Engineer: An arginine in one of the target's loops stands out at this site, within reach of both aromatic and acidic binder side chains. The target is the DNA ligase D 3'-phosphoesterase domain-containing protein from bacteria, and the binder is a 74-residue helical miniprotein.

Target: MTTALTTYNSKRDFTATPEPKGKKSGDAAFRFVVQRHDASRLHYDFRLELGGVLKSWAVPKGPSMNPADKRLAVMVEDHPVGYIDFEGEIPKGHYGAGTVQIWDKGKFFPINEKLEKISGRQALAALKKGELKIILQGDKLAGEFVLVRFKNDGKNWLLIKHNDEYAVRKKYEL

Starting binder: DEEAEKRRLISEILRVMREAYGNSDDELAFARNHLEPFSAETLRFILEELRRRAGKSTKDGFDDVVDIAEEIFQ

Predicted structure:
């Protein structure tokens, strides 16, 4: 029997790393986190709490508040909700080795094209169709963002800031 | 099949990264994991563009791969 977190669990040795074992949670608040992963190559992980898991993307350049920046976001395995607070060291030789730190966190609201809040079920349906609009309320990230999947391209998405009152027009430095 | 074509294209991209950009084995392992989700069509485009930039670019090989991928959606 395959669980929603089977891939997450299969890649990890929980006796050798501090990561929480994957266990699906009941629905909770809409929370997001951006984790800075300082490994052989620095990247950022963007995660949205939906459907009792963290829907997750690796964002090599990190998110941007500049609407001109269309950031590659590679969808990865779902993570357990408990991972949202994870910070720590993953030892060399294990999947994802390096230092994980929280870069930003907060709440989000999934929205439709009219900027109206939608349900978690509607948000999951939007992800399945390849486009999810959200409002972020983090310490660093704020306002409207969109996740769009490349047409005909599996797990490759773009994370894009919408041009609203929070947008930055200069080169965005993380 | 498509999976075999993808493996071939990924291997070619990694070879260009090693030979033309000088990327290390650790960097290539990281890149492989991030190339796997792309379709064969997208990987072929990435390879073609990466070959055009090889020898001219001063950027890291994976940075060029990411830039190319981001340009496809433009």

Analyst: That arginine is target R41. All structures and binding effects here are computed, and none is measured.

Engineer: The first design mutates the binder with F30->W/F62->G/E70->I. F30 lies against target R41 and H43, and F62 against R41 and P60. E70 contacts R71, forms a salt bridge with K61 and hydrogen-bonds to the L72 backbone. What happens?

Analyst: It underperforms the start in silico, with no reliable binding pose. Glycine removes a ring and can destabilize helix 4, while isoleucine cannot make E70's polar bonds. Any of the mutations could be responsible.

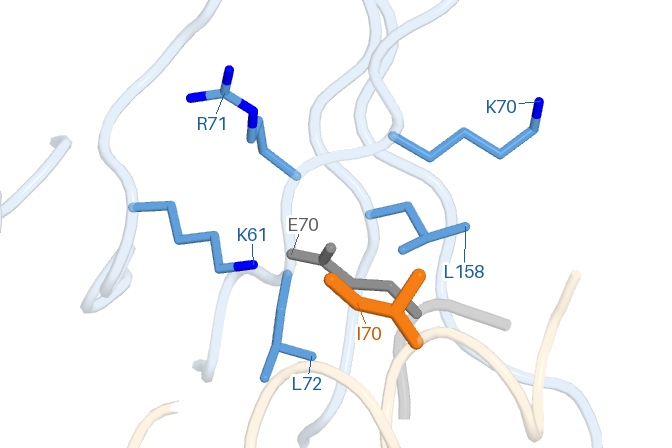
E70->I near target K61, R71 and L72, with the old side chain gray, the new one orange and target residues blue. Here and below, any dashes link polar atoms that lie close in one sampled model; the text counts only contacts that most of the models share.

Engineer: What about P37->N/T58->S/K59->G? P37, in helix 2, rests on target K155, while loop residues T58 and K59 have no lasting contact.

Analyst: Predicted binding is about unchanged, so the start remains the current lead. N37 keeps K155, reaches target V74 and adds a backbone-mediated hydrogen bond with N156, without evident benefit.

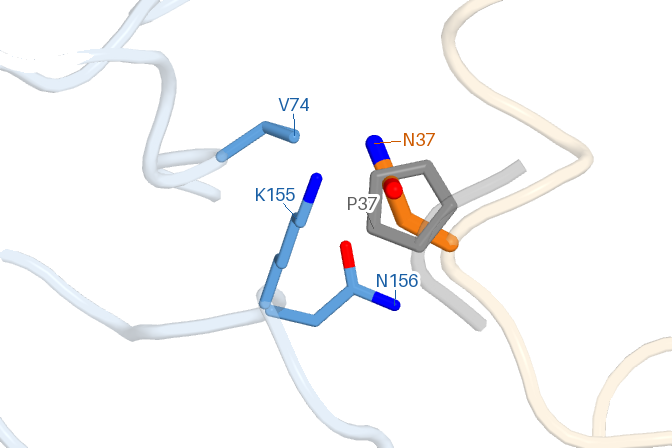
P37->N beside target V74, K155 and N156.

Engineer: Next is F30->L/S39->V/A69->P. F30 meets target R41 and H43, the S39 backbone hydrogen-bonds to D153, and A69 grazes F150.

Analyst: This is a poorer predicted binder, and its placement is uncertain. Proline probably disrupts helix 4, though losing the F30 ring may also matter.

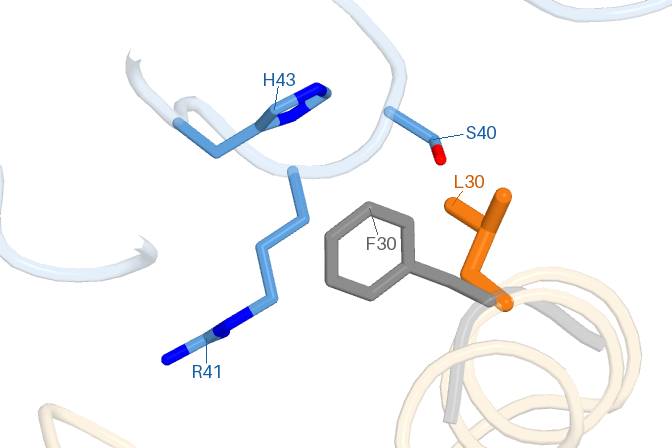
F30->L laid onto the earlier pose, near target S40, R41 and H43.

Engineer: And D26->S/A69->R/E70->R? D26 brushes target S40, A69 brushes F150, and E70 bonds with K61 and L72.

Analyst: Predicted binding is weaker, and no dependable pose emerges. The new arginines would bring positive charge toward target K61 and its basic neighbors, so repulsion is plausible.

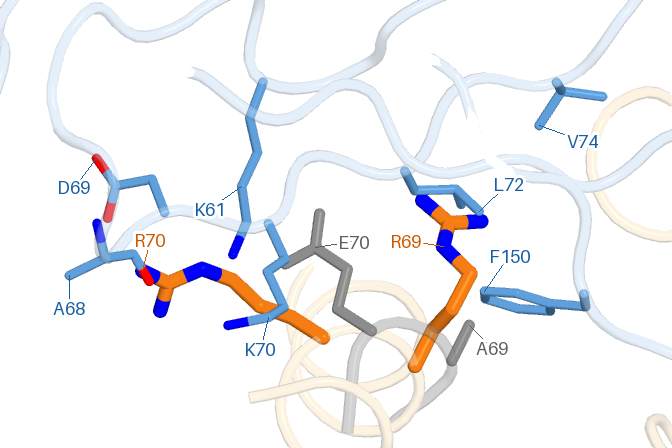
E70->R and A69->R laid onto the earlier pose, near target K61, K70, L72 and F150.

Engineer: Consider P37->F/D60->M. P37 touches target K155, and binder D60, in a loop, forms a salt bridge with R41.

Analyst: The design underperforms in silico and finds no convincing placement. Methionine cannot pair with R41's charge, and phenylalanine may be too bulky at 37.

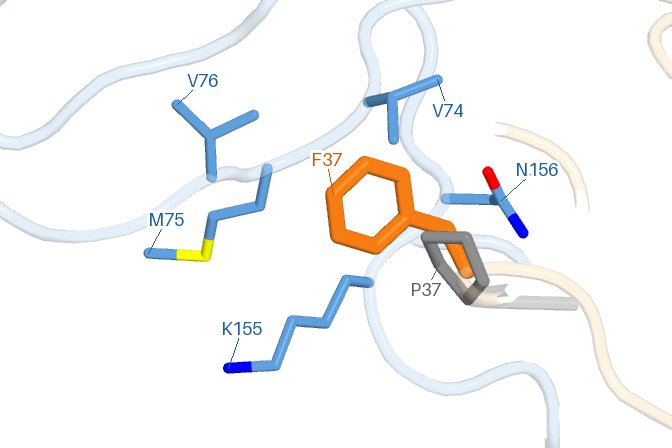
P37->F laid onto the earlier pose, near target V74, K155 and N156.

Engineer: How does E27->D/F73->M fare? E27, in helix 2, has no steady partner. F73, at the end of helix 4, lies against target F150 and L158.

Analyst: It outperforms the start in silico and becomes the current lead. D27 forms a salt bridge with target R41. M73 keeps F150 and L158 and adds L72, N156 and W157, while binder I72 gains contact with F150. Flexible methionine may fit these strands better than a rigid ring, but either mutation could supply the gain.

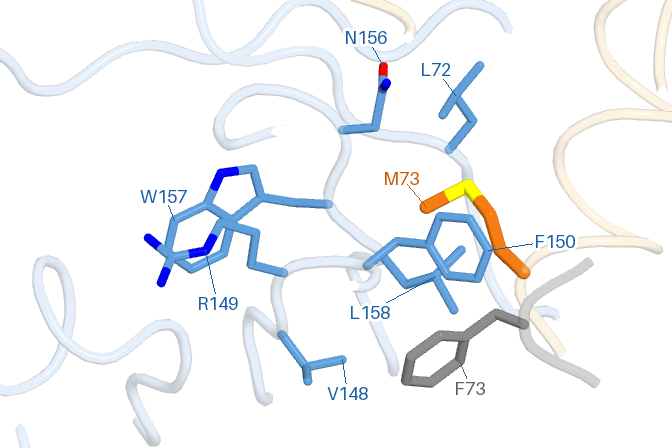
F73->M among target L72, F150, N156, W157 and L158.

Engineer: On that lead comes F30->M/D63->Q/Q74->R. F30 sits against target R41 and H43, D63 pairs with R41's charge, and terminal Q74 touches K70.

Analyst: The result is a poorer predicted binder with an unresolved pose. It gives up a ring and an acid beside R41 and adds positive charge near K70, each a possible cost.

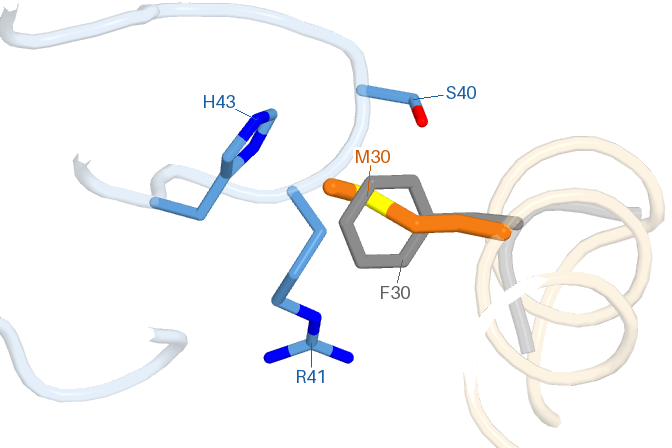
F30->M near target S40, R41 and H43.

Engineer: Then F30->V/T42->E/Q74->L? Besides F30 at target R41 and H43 and Q74 at K70, this involves helix 3, where T42 now skims F150 and D153.

Analyst: Predicted binding is weaker. V30 keeps R41 but loses H43, presumably because it is too short. E42 contacts F150 and forms a salt bridge with target K151, and L74 stays on K70. Elsewhere, binder V66 loses target L72 and binder I72 loses F150.

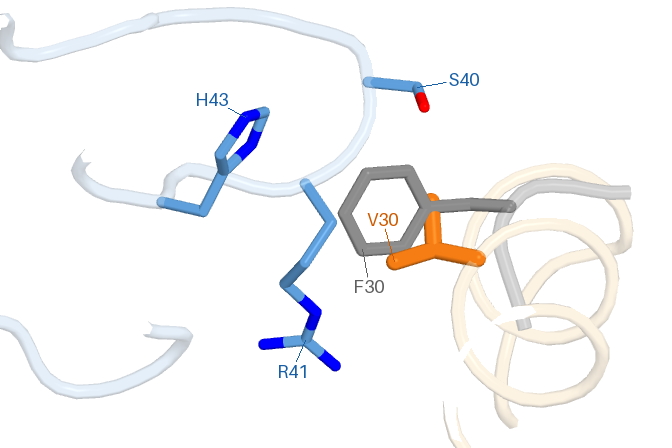
F30->V beside target S40, R41 and H43.

Engineer: What does K6->R/H34->F/P37->N do? K6, in helix 1, has no steady contact. In helix 2, H34 grazes target A58, and P37 now touches V74 and K155.

Analyst: It gives a better predicted binder, and all three mutations enter the current lead. F34 settles against target P60 and V74, nonpolar surfaces that should suit it better than histidine. R6 finds no partner, N37 keeps proline's contacts, and binder V66 loses target L72. F34 is the likeliest contributor, though it is not tested alone.

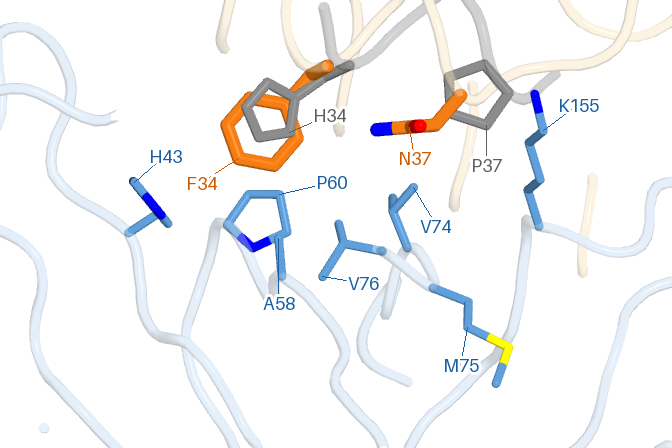
P37->N and H34->F near target A58, P60, V74 and K155.

Engineer: Now take D27->E/F34->T. D27 pairs with target R41, and F34 covers P60 and V74.

Analyst: This underperforms the current lead in silico. E27 only brushes S40 and R41, and T34 only brushes V74. The shorter acid seems better placed for the salt bridge, and threonine probably lacks the bulk to cover the nonpolar patch.

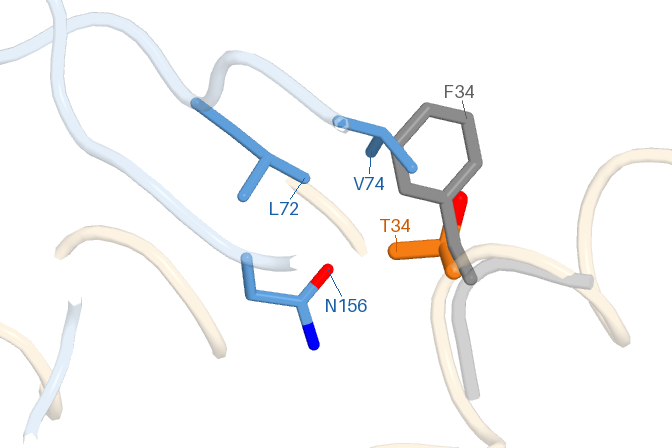
F34->T near target L72, V74 and N156, with the old binder laid onto the new pose.

Engineer: And L35->M/R44->K/Q74->R? L35 and R44 have no stable target contact, while Q74 rests on K70.

Analyst: Predicted binding weakens. M35 and K44 remain without partners, R74 hardly reaches K70, and binder N37 loses target V74. Repulsion from K70 could contribute, as could changes within the binder.

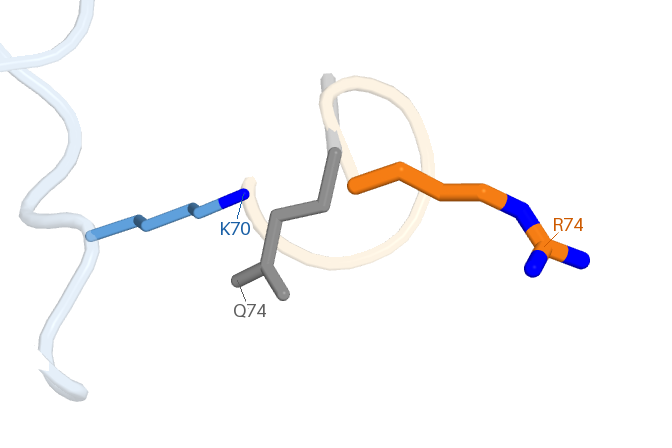
Q74->R beside target K70.

Engineer: Next comes F38->Q/M73->Y. Loop residue F38 contacts target N156, and M73 nestles among L72, F150 and N156 through L158.

Analyst: It is a far poorer predicted binder, with no trustworthy pose. Glutamine removes nonpolar bulk, and tyrosine's ring and hydroxyl may not fit methionine's space.

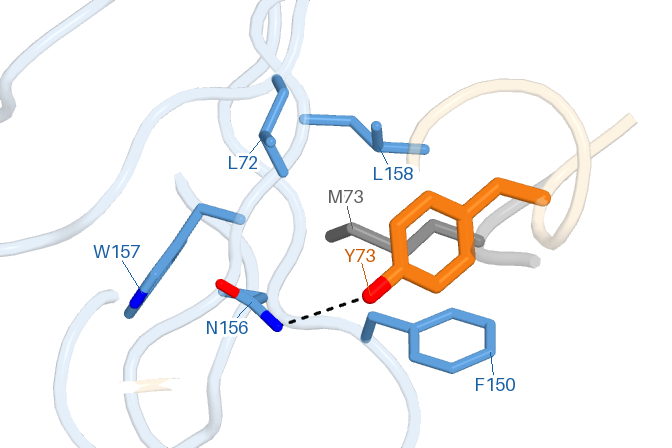
M73->Y near target L72, F150, N156, W157 and L158.

Engineer: What about F38->V/A69->V/Q74->L? F38 meets target N156, A69 skims L72, and Q74 touches K70.

Analyst: Predicted binding is much weaker. V38 only grazes D153, K155 and N156. V69 now contacts target L72 while binder M73 loses it, and L74 keeps K70. Both designs lacking F38 suffer heavily, which suggests its ring matters, although V69 may also crowd M73.

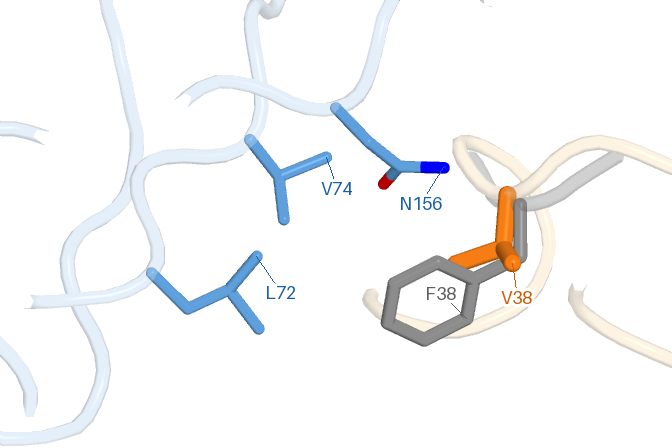
F38->V near target L72, V74 and N156.

Engineer: How about S39->R/M73->A? S39 hydrogen-bonds to target D153, and M73 spans L72, F150 and N156 through L158.

Analyst: The design underperforms in silico. R39 touches D153 without the hydrogen bond or a salt bridge. A73 retains only F150 and L158, so it probably leaves space unfilled.

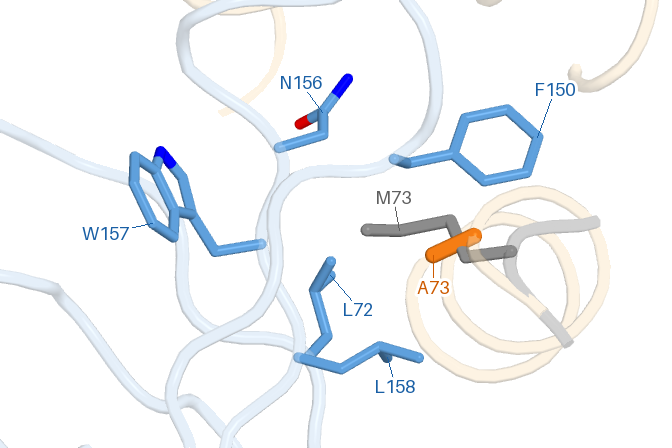
M73->A among target L72, F150, N156, W157 and L158.

Engineer: Then F30->E/D60->N/V66->N? F30 and D60 both engage target R41, F30 also meets H43, and V66, in helix 4, lies on P60 and K61.

Analyst: In silico it underperforms by a wide margin, and no credible pose is found. An acid at 30 does not appear to make up for the lost ring, the neutralized D60 and a polar residue against target P60.

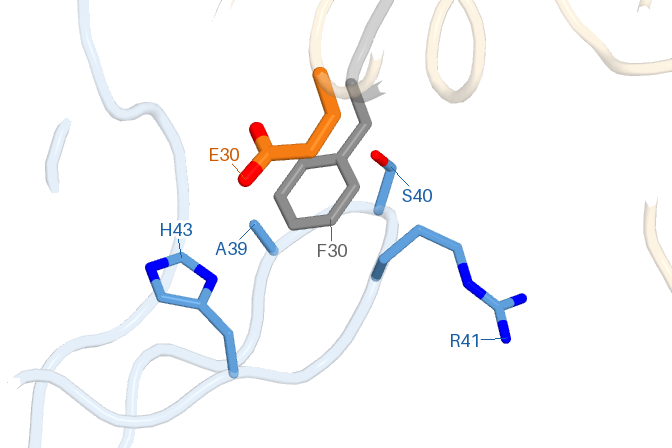
F30->E near target S40, R41 and H43.

Engineer: Consider F45->E/S57->G/K59->G. F45 is in helix 3, the others are in the following loop, and none has a steady target contact.

Analyst: Predicted binding is much stronger, and this becomes the current lead. The new residues make no steady contact either, but others shift. Binder D26 gains target S40, F30 takes over P60 from F34, and F34 gains a backbone-mediated hydrogen bond with N156. N37 loses V74, and S39 loses a hydrogen bond to D153. These contacts do not explain so large a gain. The glycines may relax the loop, or the added negative charge may suit this basic site, though K59->G brings no evident gain in its earlier combination.

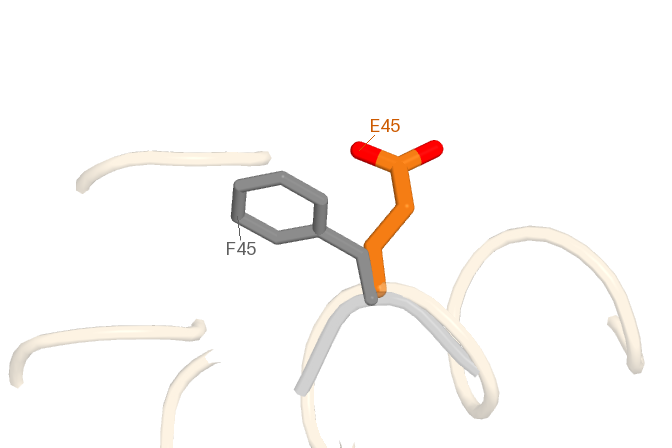
F45->E with the old binder laid onto the new pose and no target residue close enough to draw.

Engineer: What of T42->A/F62->Y/E70->Q? T42 brushes target F150, and F62 lies against R41 and P60. E70 contacts R71 and bonds with K61 and the L72 backbone.

Analyst: It performs about the same in silico, so the current lead stays. A42 has no steady contact, and Y62 keeps R41 but loses P60. Q70 loses K61 but keeps R71 and the L72 hydrogen bond, while binder D63 picks up a salt bridge with K61. F30 loses H43 and P60, and F38 loses N156. Position 70 may need that hydrogen bond more than its charge, at least when other acids serve K61.

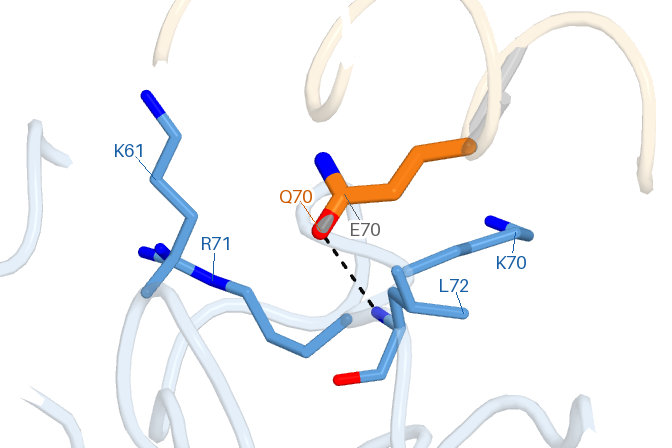
E70->Q beside target K61, R71 and L72.

Engineer: Which design is best overall, and what does this target want?

Analyst: The best carries K6->R/E27->D/H34->F/P37->N/F45->E/S57->G/K59->G/F73->M. It is a far better predicted binder than the start, with a confidently modelled interface.

Final binder: DEEAERRRLISEILRVMREAYGNSDDDLAFARNFLENFSAETLREILEELRRRAGKGTGDGFDDVVDIAEEIMQ

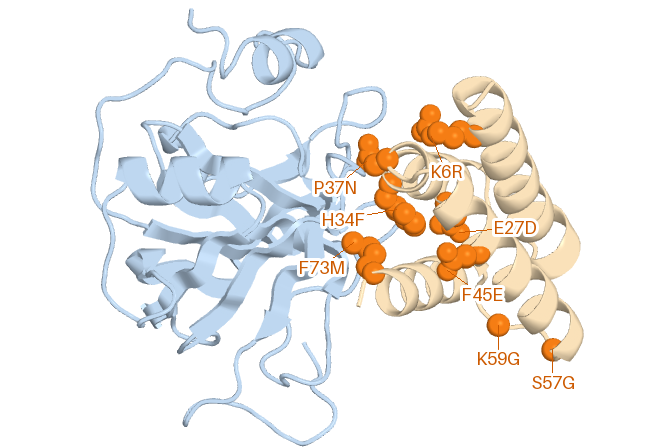
The whole final complex, with the target pale blue, the binder pale orange and side chains that differ from the start as orange spheres.

Analyst: Since the mutations come in groups, individual preferences are inferences. The predictions favor surrounding target R41 with acids at binder 27, 60 and 63 and rings at 30 and 62, with aspartate preferred at 27 and phenylalanine at 30. Target K61 pairs with binder D67 and E70, and position 70 appears to need a side chain that can hydrogen-bond to the L72 backbone.

For the nonpolar surface, the predictions favor binder F34 against target L72 and V74, F38 by F150 and N156, V66 on P60, and M73 between L72, F150 and L158. Away from the interface, they favor E45, G57 and G59 together. They argue against shrinking the interface rings, putting alanine or tyrosine at 73, placing proline within helix 4, and pointing positive charge at target K61 or K70.